# Refining an antibody Fv against an ArnR1-like winged helix-turn-helix domain

The surface covered by this antibody Fv is largely helical, with a loop and a short stretch of strand along one edge. It belongs to an ArnR1-like winged helix-turn-helix domain-containing protein from Candidatus Lokiarchaeota archaeon Loki_b32. The structures here were modelled rather than measured, so every effect on binding should be read as a prediction.

Target sequence: MDLERLQESVERIKGIIKYICSHLRFSASEIEDNCKIARTTVNRYLKIWCNEKYIIWRKNRDSRNNSAYKEYEVTEKGLVIFSNFLSAVISI

Starting design: VH: QVQLVQSGAEVKKPGASVKVSCKASGYALVIGYINWVRQAPGQGLEWMGLIDLENGETNYAQKLQGRVTMTTDTSTSTAYMELRSLRSDDTAVYYCAREFPGRGMIYWGQGTLVTVSS VL: DIQMTQSPSSLSASVGDRVTITCKASQNIGTYLGWYQQKPGKAPKRLIYSASSLASGVPSRFSGSGSGTEFTLTISNLQPEDFATYYCQQSYSGRNTFGQGTKLEIK

The predicted pose of the binder on its target:
């Protein structure tokens, strides 16, 4: 285990969690753009968190090009888990 | 289970101060807001103010500016509201409520009755 | 501060009825509007957030609609447990304000 890579991973996760808990609704592209994290990495975390029911999504359409995308929201379960994660990471 | 548990009822004289506590269990107070809302007997809900849990910034209702202080103690997961220079029309039930942006006030404390009488 | 005005101040209805409660904001607040139910002696309970999103555990007979300055809460198939006072609340300005409340009495 490379500790520098682990620390970088924690900082990425922390950044995403702060973003999604501060916004009612969000998309993978908004996380990519605002957190500066590659889409494939973002999609991996979103898949995991959907499976855990920390986030849910619905289909929406992008008004600029009329394409479908997933619009996410953090669940009440997610808000609890993510708050506790941030507290543990900030304290360390 | 997520809970907000408030301190017990208080009886105060005019001119005194009161400090109500709101302890969170089941989750940490590090993101979102704690709001304080009061309700005089037979009256509606009155927003008093909020504290941003990430940065400690506060917003107070204009009529209470200068008389109210809202704080948090992260180590005990407790929020506090202090109201000074009490008047008889401050008699109310005082609630704390946890807010997340765009989701409103999701979790509420049980309320704390503060009675101000001469 | 943004003033929130509810109407009616009170109303009576029968079990099974459909009722609506209206909330008007003094300025455009987008969809930053919640609805809360309060029963005597209890803390308020969130019903609706973001104007139209149903809170977890709230029966589907409750619905919210509106954006901008006018919002409605609709209760379909009114039940005896729906006797309560209802409040709208804006969260647009960072200085959250409540409507004056609507008392719903079941006949």
């Amino acid at each position: 285990m490379d500790l520098e890579r682990l620390q970088e991973s924690v900082e990425r996760i922390k950044g995403i969690i702060k973003y999604i808990c501060s916004h009612l609704r969000f998309s993978a592209s908004e996380i990519e753009d605002n957190c500066k994290i590659a889409r494939t990495t973002v999609n991996r975390y979103l898949k995991i968190w959907c499976n855990e029911k920390y986030i849910i999504w619905r289909k929406n359409r992008d008004s600029r090009n009329n394409s479908a995308y997933k619009e996410y929201e953090v669940t009440e379960k997610g808000l609890v888990i993510f708050s506790n994660f941030l507290s543990a990471v900030i304290s360390i | 289970q997520v809970q907000l548990v408030q301190s017990g009822a208080e009886v105060k004289k005019p001119g005194a101060s009161v400090k109500v506590s709101c302890k969170a269990s089941g989750y940490a107070l590090v993101i979102g807001y704690i709001n304080w809302v009061r309700q005089a007997p037979g009256q509606g809900l009155e927003w008093m103010g909020l504290i941003d849990l990430e940065n400690g910034e506060t917003n107070y209702a204009q009529k209470l500016q200068g008389r109210v202080t809202m704080t948090t103690d992260t180590s005990t997961s407790t929020a506090y509201m202090e109201l000074r220079s009490l008047r008889s029309d401050d008699t109310a039930v005082y609630y704390c409520a946890r807010e997340f942006p765009g989701r409103g006030m999701i979790y509420w404390g049980q309320g704390t009755l503060v009675t101000v009488s001469s | 501060d943004i003033q929130m005005t509810q109407s009616p101040s009170s109303l009576s209805a029968s079990v099974g009825d459909r009722v609506t409660i209206t909330c008007k904001a003094s300025q455009n607040i987008g969809t930053y509007l919640g609805w809360y139910q309060q029963k005597p002696g209890k803390a308020p309970k969130r019903l609706i957030y973001s104007a139209s999103s149903l809170a977890s555990g709230v029966p589907s007979r409750f619905s919210g609609s509106g954006s901008g300055t006018e919002f409605t809460l609709t209760i379909s198939n009114l039940q005896p447990e729906d006797f309560a006072t209802y409040y709208c609340q804006q969260s647009y300005s960072g200085r959250n304000t409540f409507g004056q409340g609507t008392k719903l009495e079941i006949k």

Numbering runs sequentially along each chain, not by an antibody scheme, and residues without a VH or VL label belong to the target. One helix presented Lys18, Cys21 and Ser22, followed by loop residues Leu24 and Arg25. Glu73 lay on a strand, and another helix ran from Glu76 through Leu79, Val80, Ser83 and Asn84 to Leu86 and Ser87. CDR-H1 and CDR-H3 covered the helices, CDR-H2 reached Lys18, and VL met the loop and both glutamates. A script chose the substitutions, each time working from the running best.

## Round 1: VH Arg103 to Leu

VH Arg103 to Leu left the predicted hold on the target far looser than that of the starting design. The arginine, in CDR-H3, had packed against Leu24 and Leu79. Leucine might seem a natural partner for them, but the variant could not be placed reliably, suggesting that the site needed more than a hydrophobic side chain.

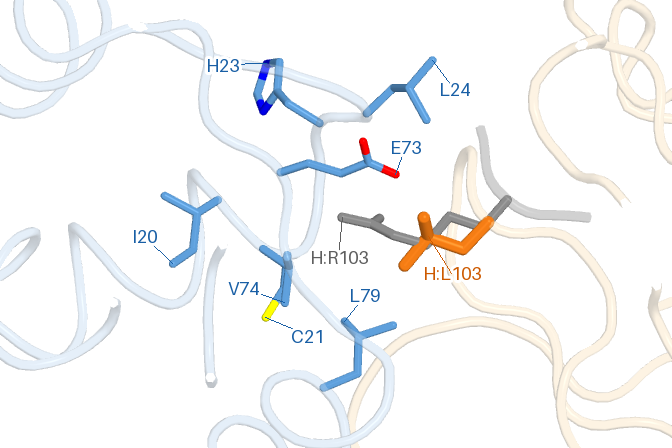
VH Arg103 to Leu near the target's Leu24, Glu73 and Leu79, with the old side chain gray, the new one orange and target residues blue, as in every close-up. Here and below, any dashes link polar atoms that lie close in one sampled model; a bond that most other predictions lack is treated as absent in the text.

## Round 2: VH Gly26 to Asp and VL Ser50 to Thr

The variant carrying VH Gly26 to Asp and VL Ser50 to Thr was, as modelled, a weaker binder than the running best. In CDR-H1, the glycine had only grazed Val80 and Asn84, whereas the aspartate made a backbone hydrogen bond to Asn84. In CDR-L2, the threonine gave up the serine's hydrogen bond to Arg25 and merely brushed Leu24. VL Ser53 also lost Arg25, and VH Val30 and VH Ile31 came off Ser83. These losses may have outweighed the new bond, though neither substitution could be blamed alone.

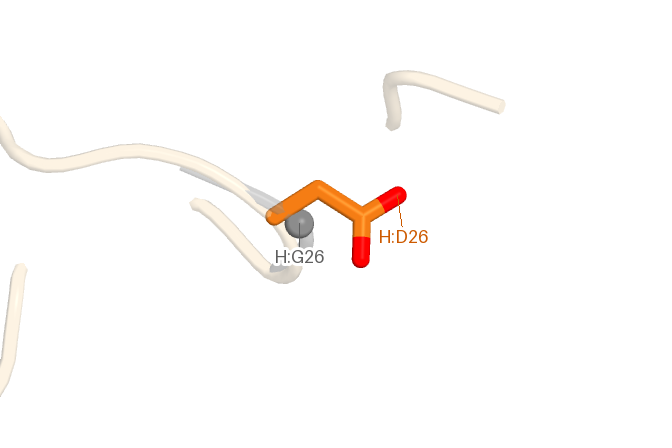
VH Gly26 to Asp, with no target residue close enough to be drawn.

## Round 3: VH Ile34 to Met and VH Met105 to Phe

With VH Ile34 to Met and VH Met105 to Phe in place, the binder roughly matched the running best in predicted binding. Neither position, in CDR-H1 and CDR-H3 respectively, touched the target consistently before or after. The hydrophobic exchanges appeared tolerated but were not kept.

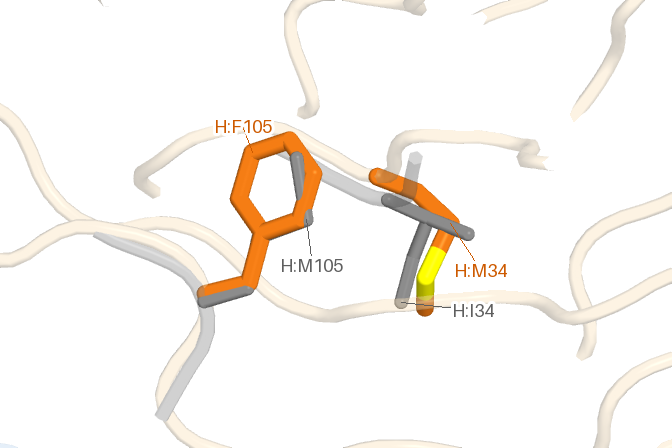
VH Ile34 to Met and VH Met105 to Phe, with no target residue near enough to show.

## Round 4: VH Arg103 to Pro

With VH Arg103 to Pro, computed binding was far weaker than for the running best. No dependable complex emerged to replace the arginine's packing on Leu24 and Leu79. Proline shares leucine's lack of a polar side chain and also restricts the backbone, either of which could have disturbed CDR-H3.

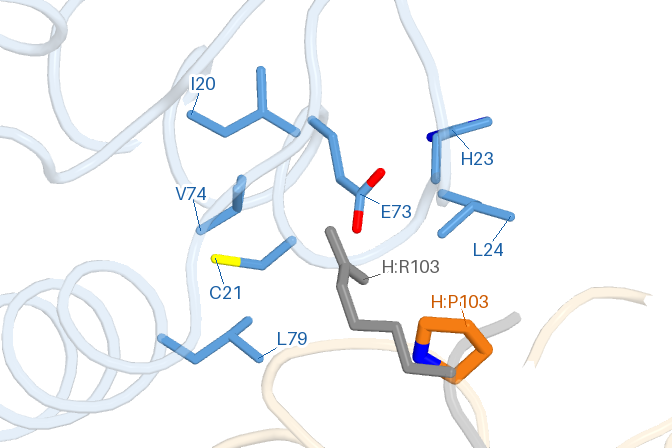
VH Arg103 to Pro, laid onto the earlier design's pose beside the target's Leu24, Glu73 and Leu79.

## Round 5: VH Phe100 to Trp

With VH Phe100 to Trp, the binder was predicted to bind about as avidly as before. Both rings packed on Leu79 from CDR-H3, but VH Ile31 lost its contacts with Cys21 and Ser83. The larger indole seemed to fit without offering a net advantage, and the starting design remained the running best.

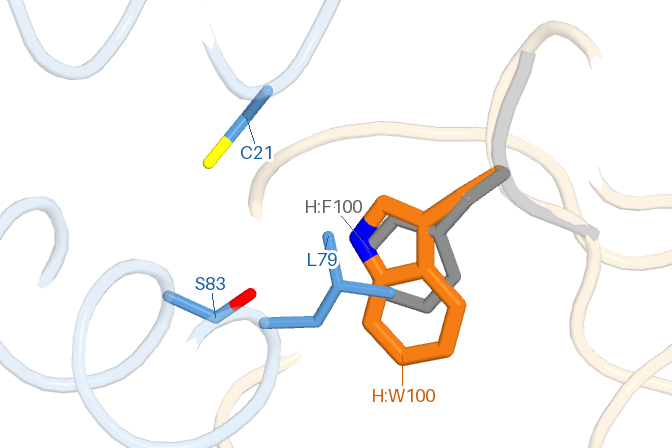
VH Phe100 to Trp beside the target's Cys21, Leu79 and Ser83.

## Round 6: VL Ser50 to Arg

VL Ser50 to Arg sent predicted binding sharply down from the running best. The serine had hydrogen-bonded to Arg25, and the variant found no convincing position on the target. A long, positive side chain facing another arginine plausibly brought both crowding and repulsion.

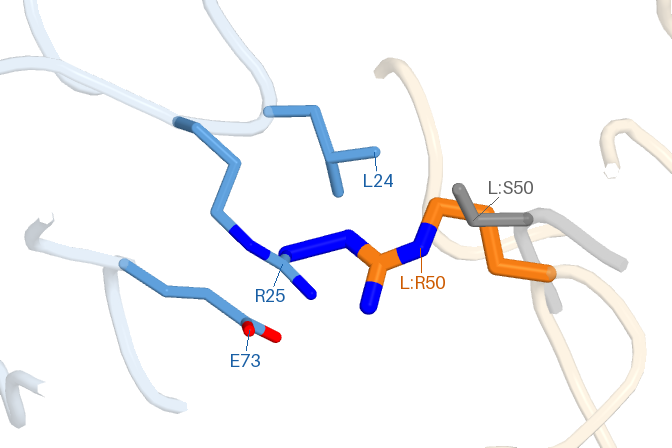
VL Ser50 to Arg near the target's Leu24, Arg25 and Glu73.

## Round 7: VH Phe100 to Leu

VH Phe100 to Leu left the modelled grip much looser than that of the running best. The phenylalanine had rested on Leu79, whereas the leucine variant gave no trustworthy binding mode. Since tryptophan had been tolerated, a flat aromatic face may have suited this spot better than a branched aliphatic group.

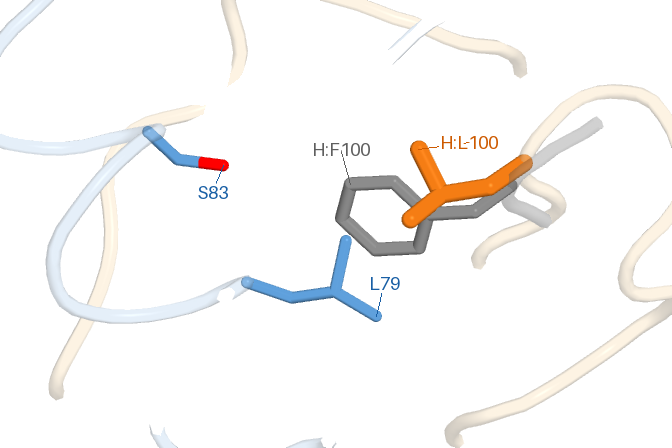
VH Phe100 to Leu beside the target's Leu79 and Ser83.

## Round 8: VL Arg95 to Thr

The VL Arg95 to Thr variant, modelled with the target, seemed no different as a binder from the running best. Neither residue at this CDR-L3 position made a lasting target contact, which probably explained why removing the charge mattered so little. It was not carried forward.

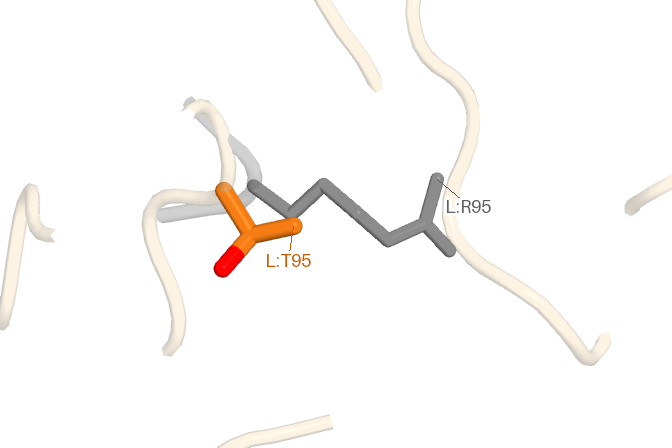
VL Arg95 to Thr, with no target residue within drawing distance.

## Round 9: VH Arg103 to His

With VH Arg103 to His in place, the binder outperformed the running best in predicted binding and replaced it. Histidine preserved the packing on Leu24 and Leu79 and added Glu73. Like arginine, and unlike leucine or proline, it carries a flat, nitrogen-bearing group, which may suit a site where two leucines adjoin an acid. Its compact ring perhaps settled there more readily than the flexible arginine.

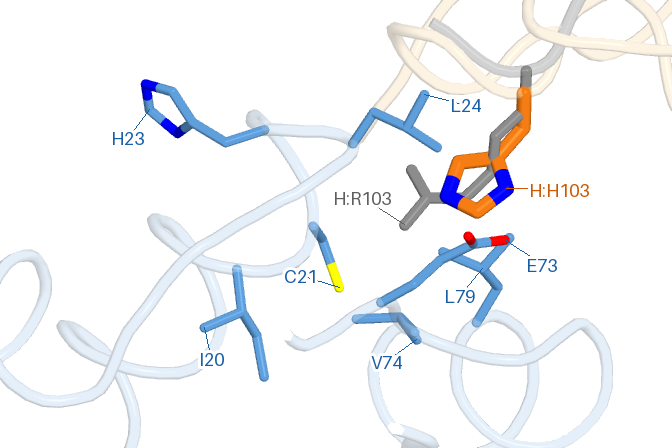
VH Arg103 to His among target residues including Leu24, Glu73 and Leu79.

## Round 10: VH Asn55 to Asp and VL Asn96 to Leu

With VH Asn55 to Asp and VL Asn96 to Leu, predicted binding was weaker than for the running best. These positions, in CDR-H2 and CDR-L3, had no persistent target contact in either form. The contacts therefore did not explain the decline, and both asparagines stayed.

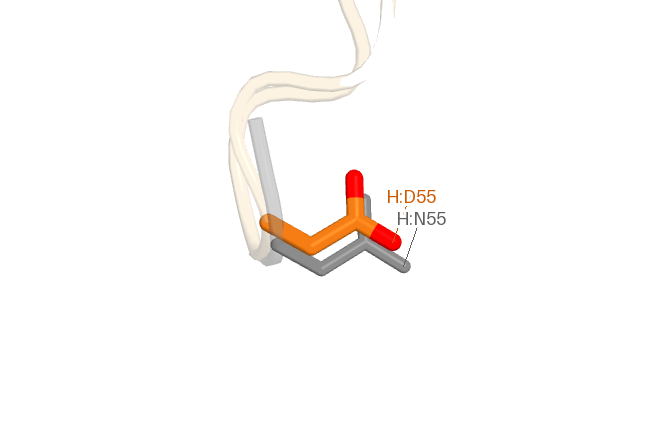
VH Asn55 to Asp, with no target residue close enough to appear.

## Round 11: VH Phe100 to Trp and VL Ile29 to Val

With VH Phe100 to Trp and VL Ile29 to Val, the binder was expected to bind more avidly than the running best, and both were carried forward. The tryptophan kept the packing on Leu79 and hydrogen-bonded to Ser83, which a phenyl ring cannot do in the same way. VH Ile31 gained Lys18, and VH Tyr107 gained Val80. VL position 29, in CDR-L1, had no steady target contact either way.

Tryptophan alone had been neutral in round 5, before VH His103 was present. Its benefit may have depended on that histidine or on the new valine, and this round could not separate the contributions.

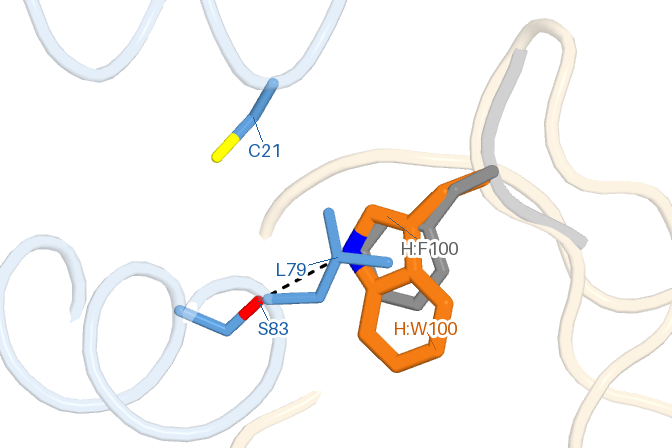
VH Phe100 to Trp with the target's Cys21, Leu79 and Ser83.

## Round 12: VH Trp100 to Phe and VL Asn96 to Leu

VH Trp100 to Phe with VL Asn96 to Leu brought computed binding down from the running best. Phenylalanine still met Leu79, but the bond to Ser83 vanished, as did the packing of VH Tyr107 on Val80. That was consistent with a useful role for the indole. However, VL Leu96, again making no regular target contact, had also figured in the decline of round 10 and could have contributed.

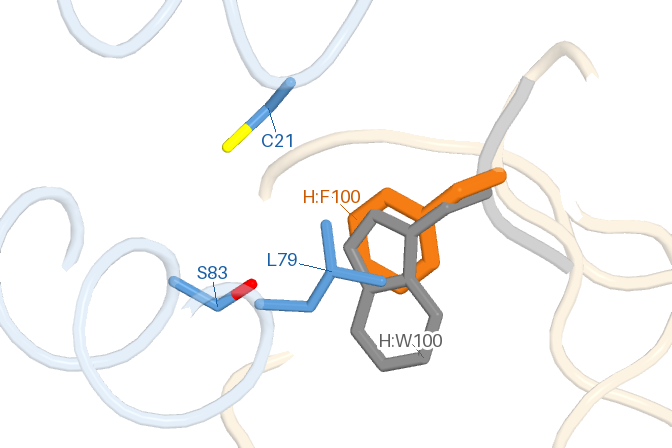
VH Trp100 to Phe near the target's Cys21, Leu79 and Ser83.

## Round 13: VH Val30 to Ile and VH Trp100 to Phe

VH Val30 to Ile and VH Trp100 to Phe loosened the predicted hold relative to the running best. In CDR-H1, the longer isoleucine kept Ser83 and Leu86 but traded Ser87 for Ile90. Phenylalanine again retained Leu79 without the Ser83 bond, while VH Ile31 lost Lys18 and VH Tyr107 lost Val80. A second decline involving this reversion strengthened the case for tryptophan without isolating it.

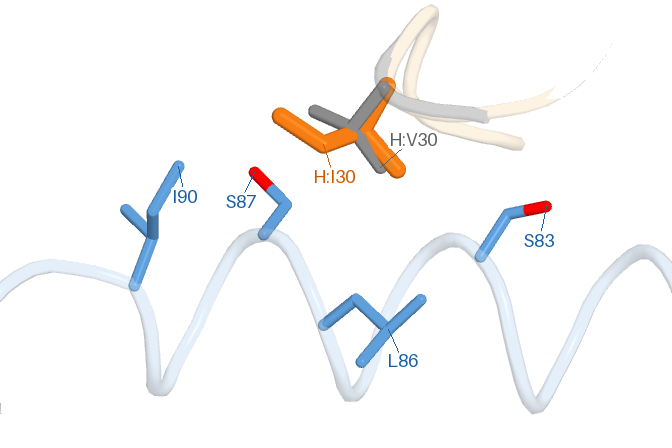
VH Val30 to Ile beside the target's Ser83, Leu86, Ser87 and Ile90.

## Round 14: VH Glu54 to Phe

The VH Glu54 to Phe variant was modelled as a weaker binder than the running best. The CDR-H2 glutamate had formed a salt bridge with Lys18, whereas phenylalanine only packed against it. A ring can lie along a lysine side chain, but here that apparently did not compensate for losing the charge pair.

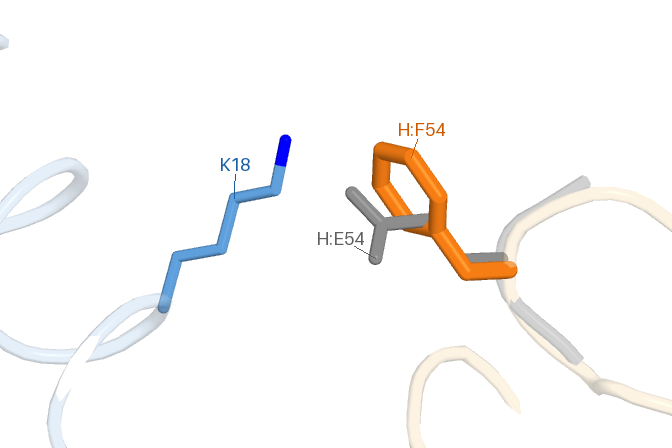
VH Glu54 to Phe beside the target's Lys18.

## Round 15: VH Tyr27 to Leu

With VH Tyr27 to Leu in place, the binder far outperformed the running best in predicted binding and took its place. This CDR-H1 tyrosine had packed on Val80 in the starting design, but by now it only skimmed Val80 and Asn84. Leucine packed properly on Val80. Its smaller, branched side chain probably fitted the valine more snugly, although that change alone hardly accounted for so large a gain.

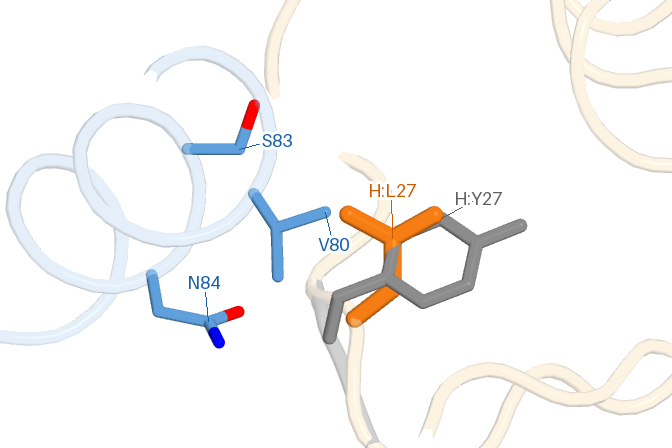
VH Tyr27 to Leu near the target's Val80, Ser83 and Asn84.

## Round 16: VH Trp100 to Tyr and VL Ser53 to Thr

With VH Trp100 to Tyr and VL Ser53 to Thr, modelled binding was weaker than for the running best. Tyrosine kept both the Leu79 packing and the Ser83 hydrogen bond, and the CDR-L2 threonine kept the bond to Arg25. The only contact lost was that of VH Tyr107 with Val80. Preserving each residue's own partners was apparently insufficient, but the cost could have come from either substitution.

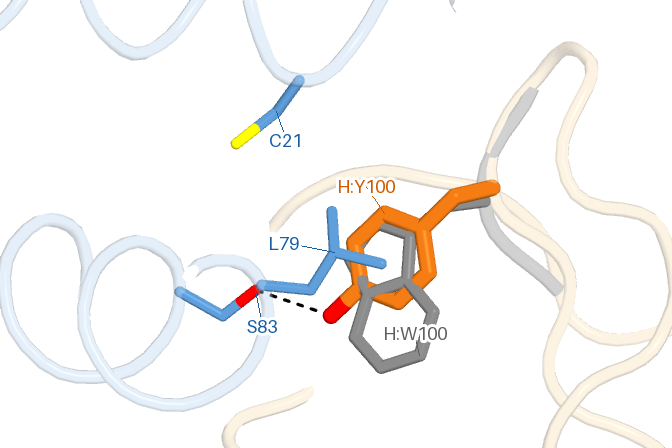
VH Trp100 to Tyr beside the target's Cys21, Leu79 and Ser83.

## Round 17: VH Ile106 to Lys

With VH Ile106 to Lys, the binder was predicted to bind less avidly than the running best. The CDR-H3 isoleucine had packed on Glu76. Lysine kept that contact and added a salt bridge, while VL Ser56 gained a backbone hydrogen bond to the same glutamate. The contacts thus did not explain the decline. Glu76 was already paired with VL Arg46, so perhaps a second positive charge did not repay the cost of shedding its water.

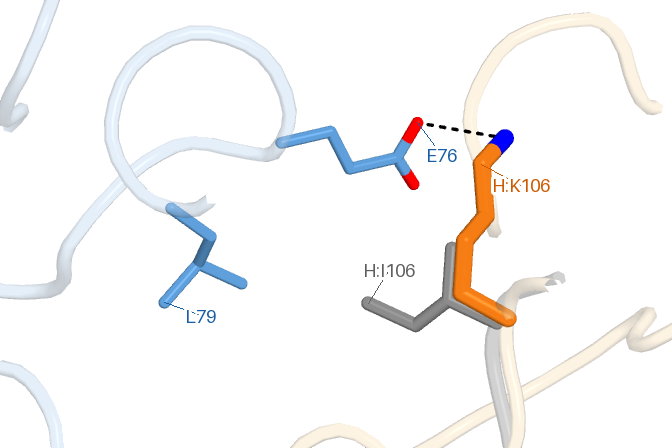
VH Ile106 to Lys near the target's Glu76 and Leu79.

## Round 18: VH Trp100 to Ser

VH Trp100 to Ser lowered predicted binding relative to the running best. Serine still touched Leu79 but made no bond to Ser83. VH Ile31 regained Cys21, while VH Val2 and VH Tyr107 both lost Val80. This single substitution suggested that the indole supported packing beyond its own contacts. Serine was less damaging than leucine had been, albeit in a different background, so size alone did not explain this position.

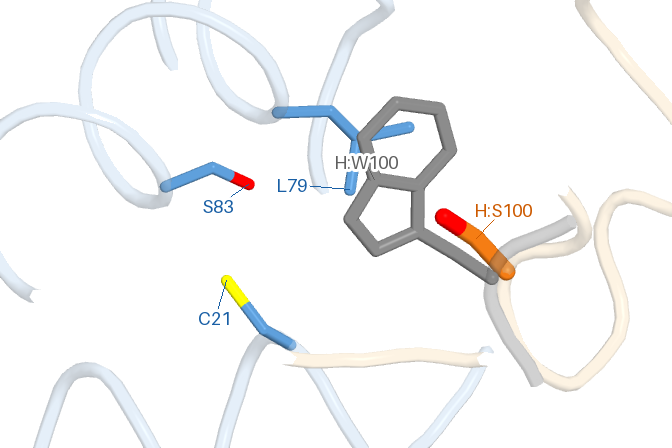
VH Trp100 to Ser with the target's Cys21, Leu79 and Ser83.

## The best design and what the target wants

The best design overall came from round 15 and carried VH Tyr27 to Leu, VH Phe100 to Trp, VH Arg103 to His and VL Ile29 to Val. Its interface was modelled confidently, and its predicted binding was far stronger than at the start.

Final design: VH: QVQLVQSGAEVKKPGASVKVSCKASGLALVIGYINWVRQAPGQGLEWMGLIDLENGETNYAQKLQGRVTMTTDTSTSTAYMELRSLRSDDTAVYYCAREWPGHGMIYWGQGTLVTVSS VL: DIQMTQSPSSLSASVGDRVTITCKASQNVGTYLGWYQQKPGKAPKRLIYSASSLASGVPSRFSGSGSGTEFTLTISNLQPEDFATYYCQQSYSGRNTFGQGTKLEIK

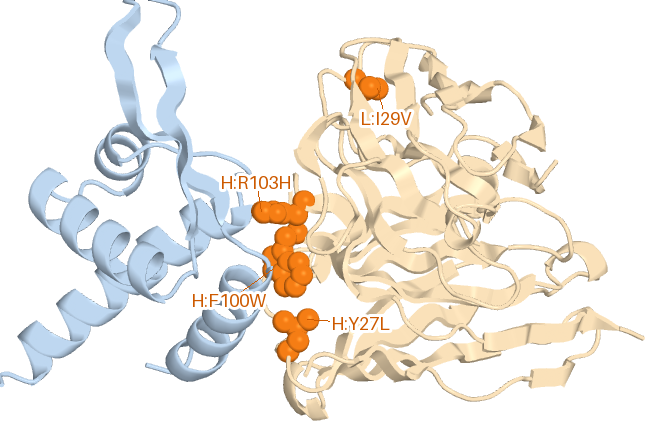
The whole final complex, with the target pale blue, the binder pale orange and side chains that differ from the start as orange spheres.

The predictions favored close packing around Leu79 and Val80. That meant leucine at VH 27 against Val80, joined by VH Val2 and VH Tyr107, and an aromatic at VH 100, preferably tryptophan, covering Leu79 and bonding to Ser83. At VH 103, they favored histidine's compact, polar ring among Leu24, Glu73 and Leu79. VH Val30 and VH Ile31 extended the packing along the helices, while the backbone at VH 26 and 28 engaged Asn84.

Around this core, the models favored an acid at VH 54 for Lys18, small serines at VL 50 and 53 near Arg25, and isoleucine at VH 106 against Glu76. The framework residues VL Arg46 and VL Tyr49, never varied, paired with Glu76 and Glu73 respectively. The predictions argued most strongly against leucine or proline at VH 103, leucine at VH 100 and arginine at VL 50, and also against losing the Lys18 salt bridge or adding a lysine beside Glu76.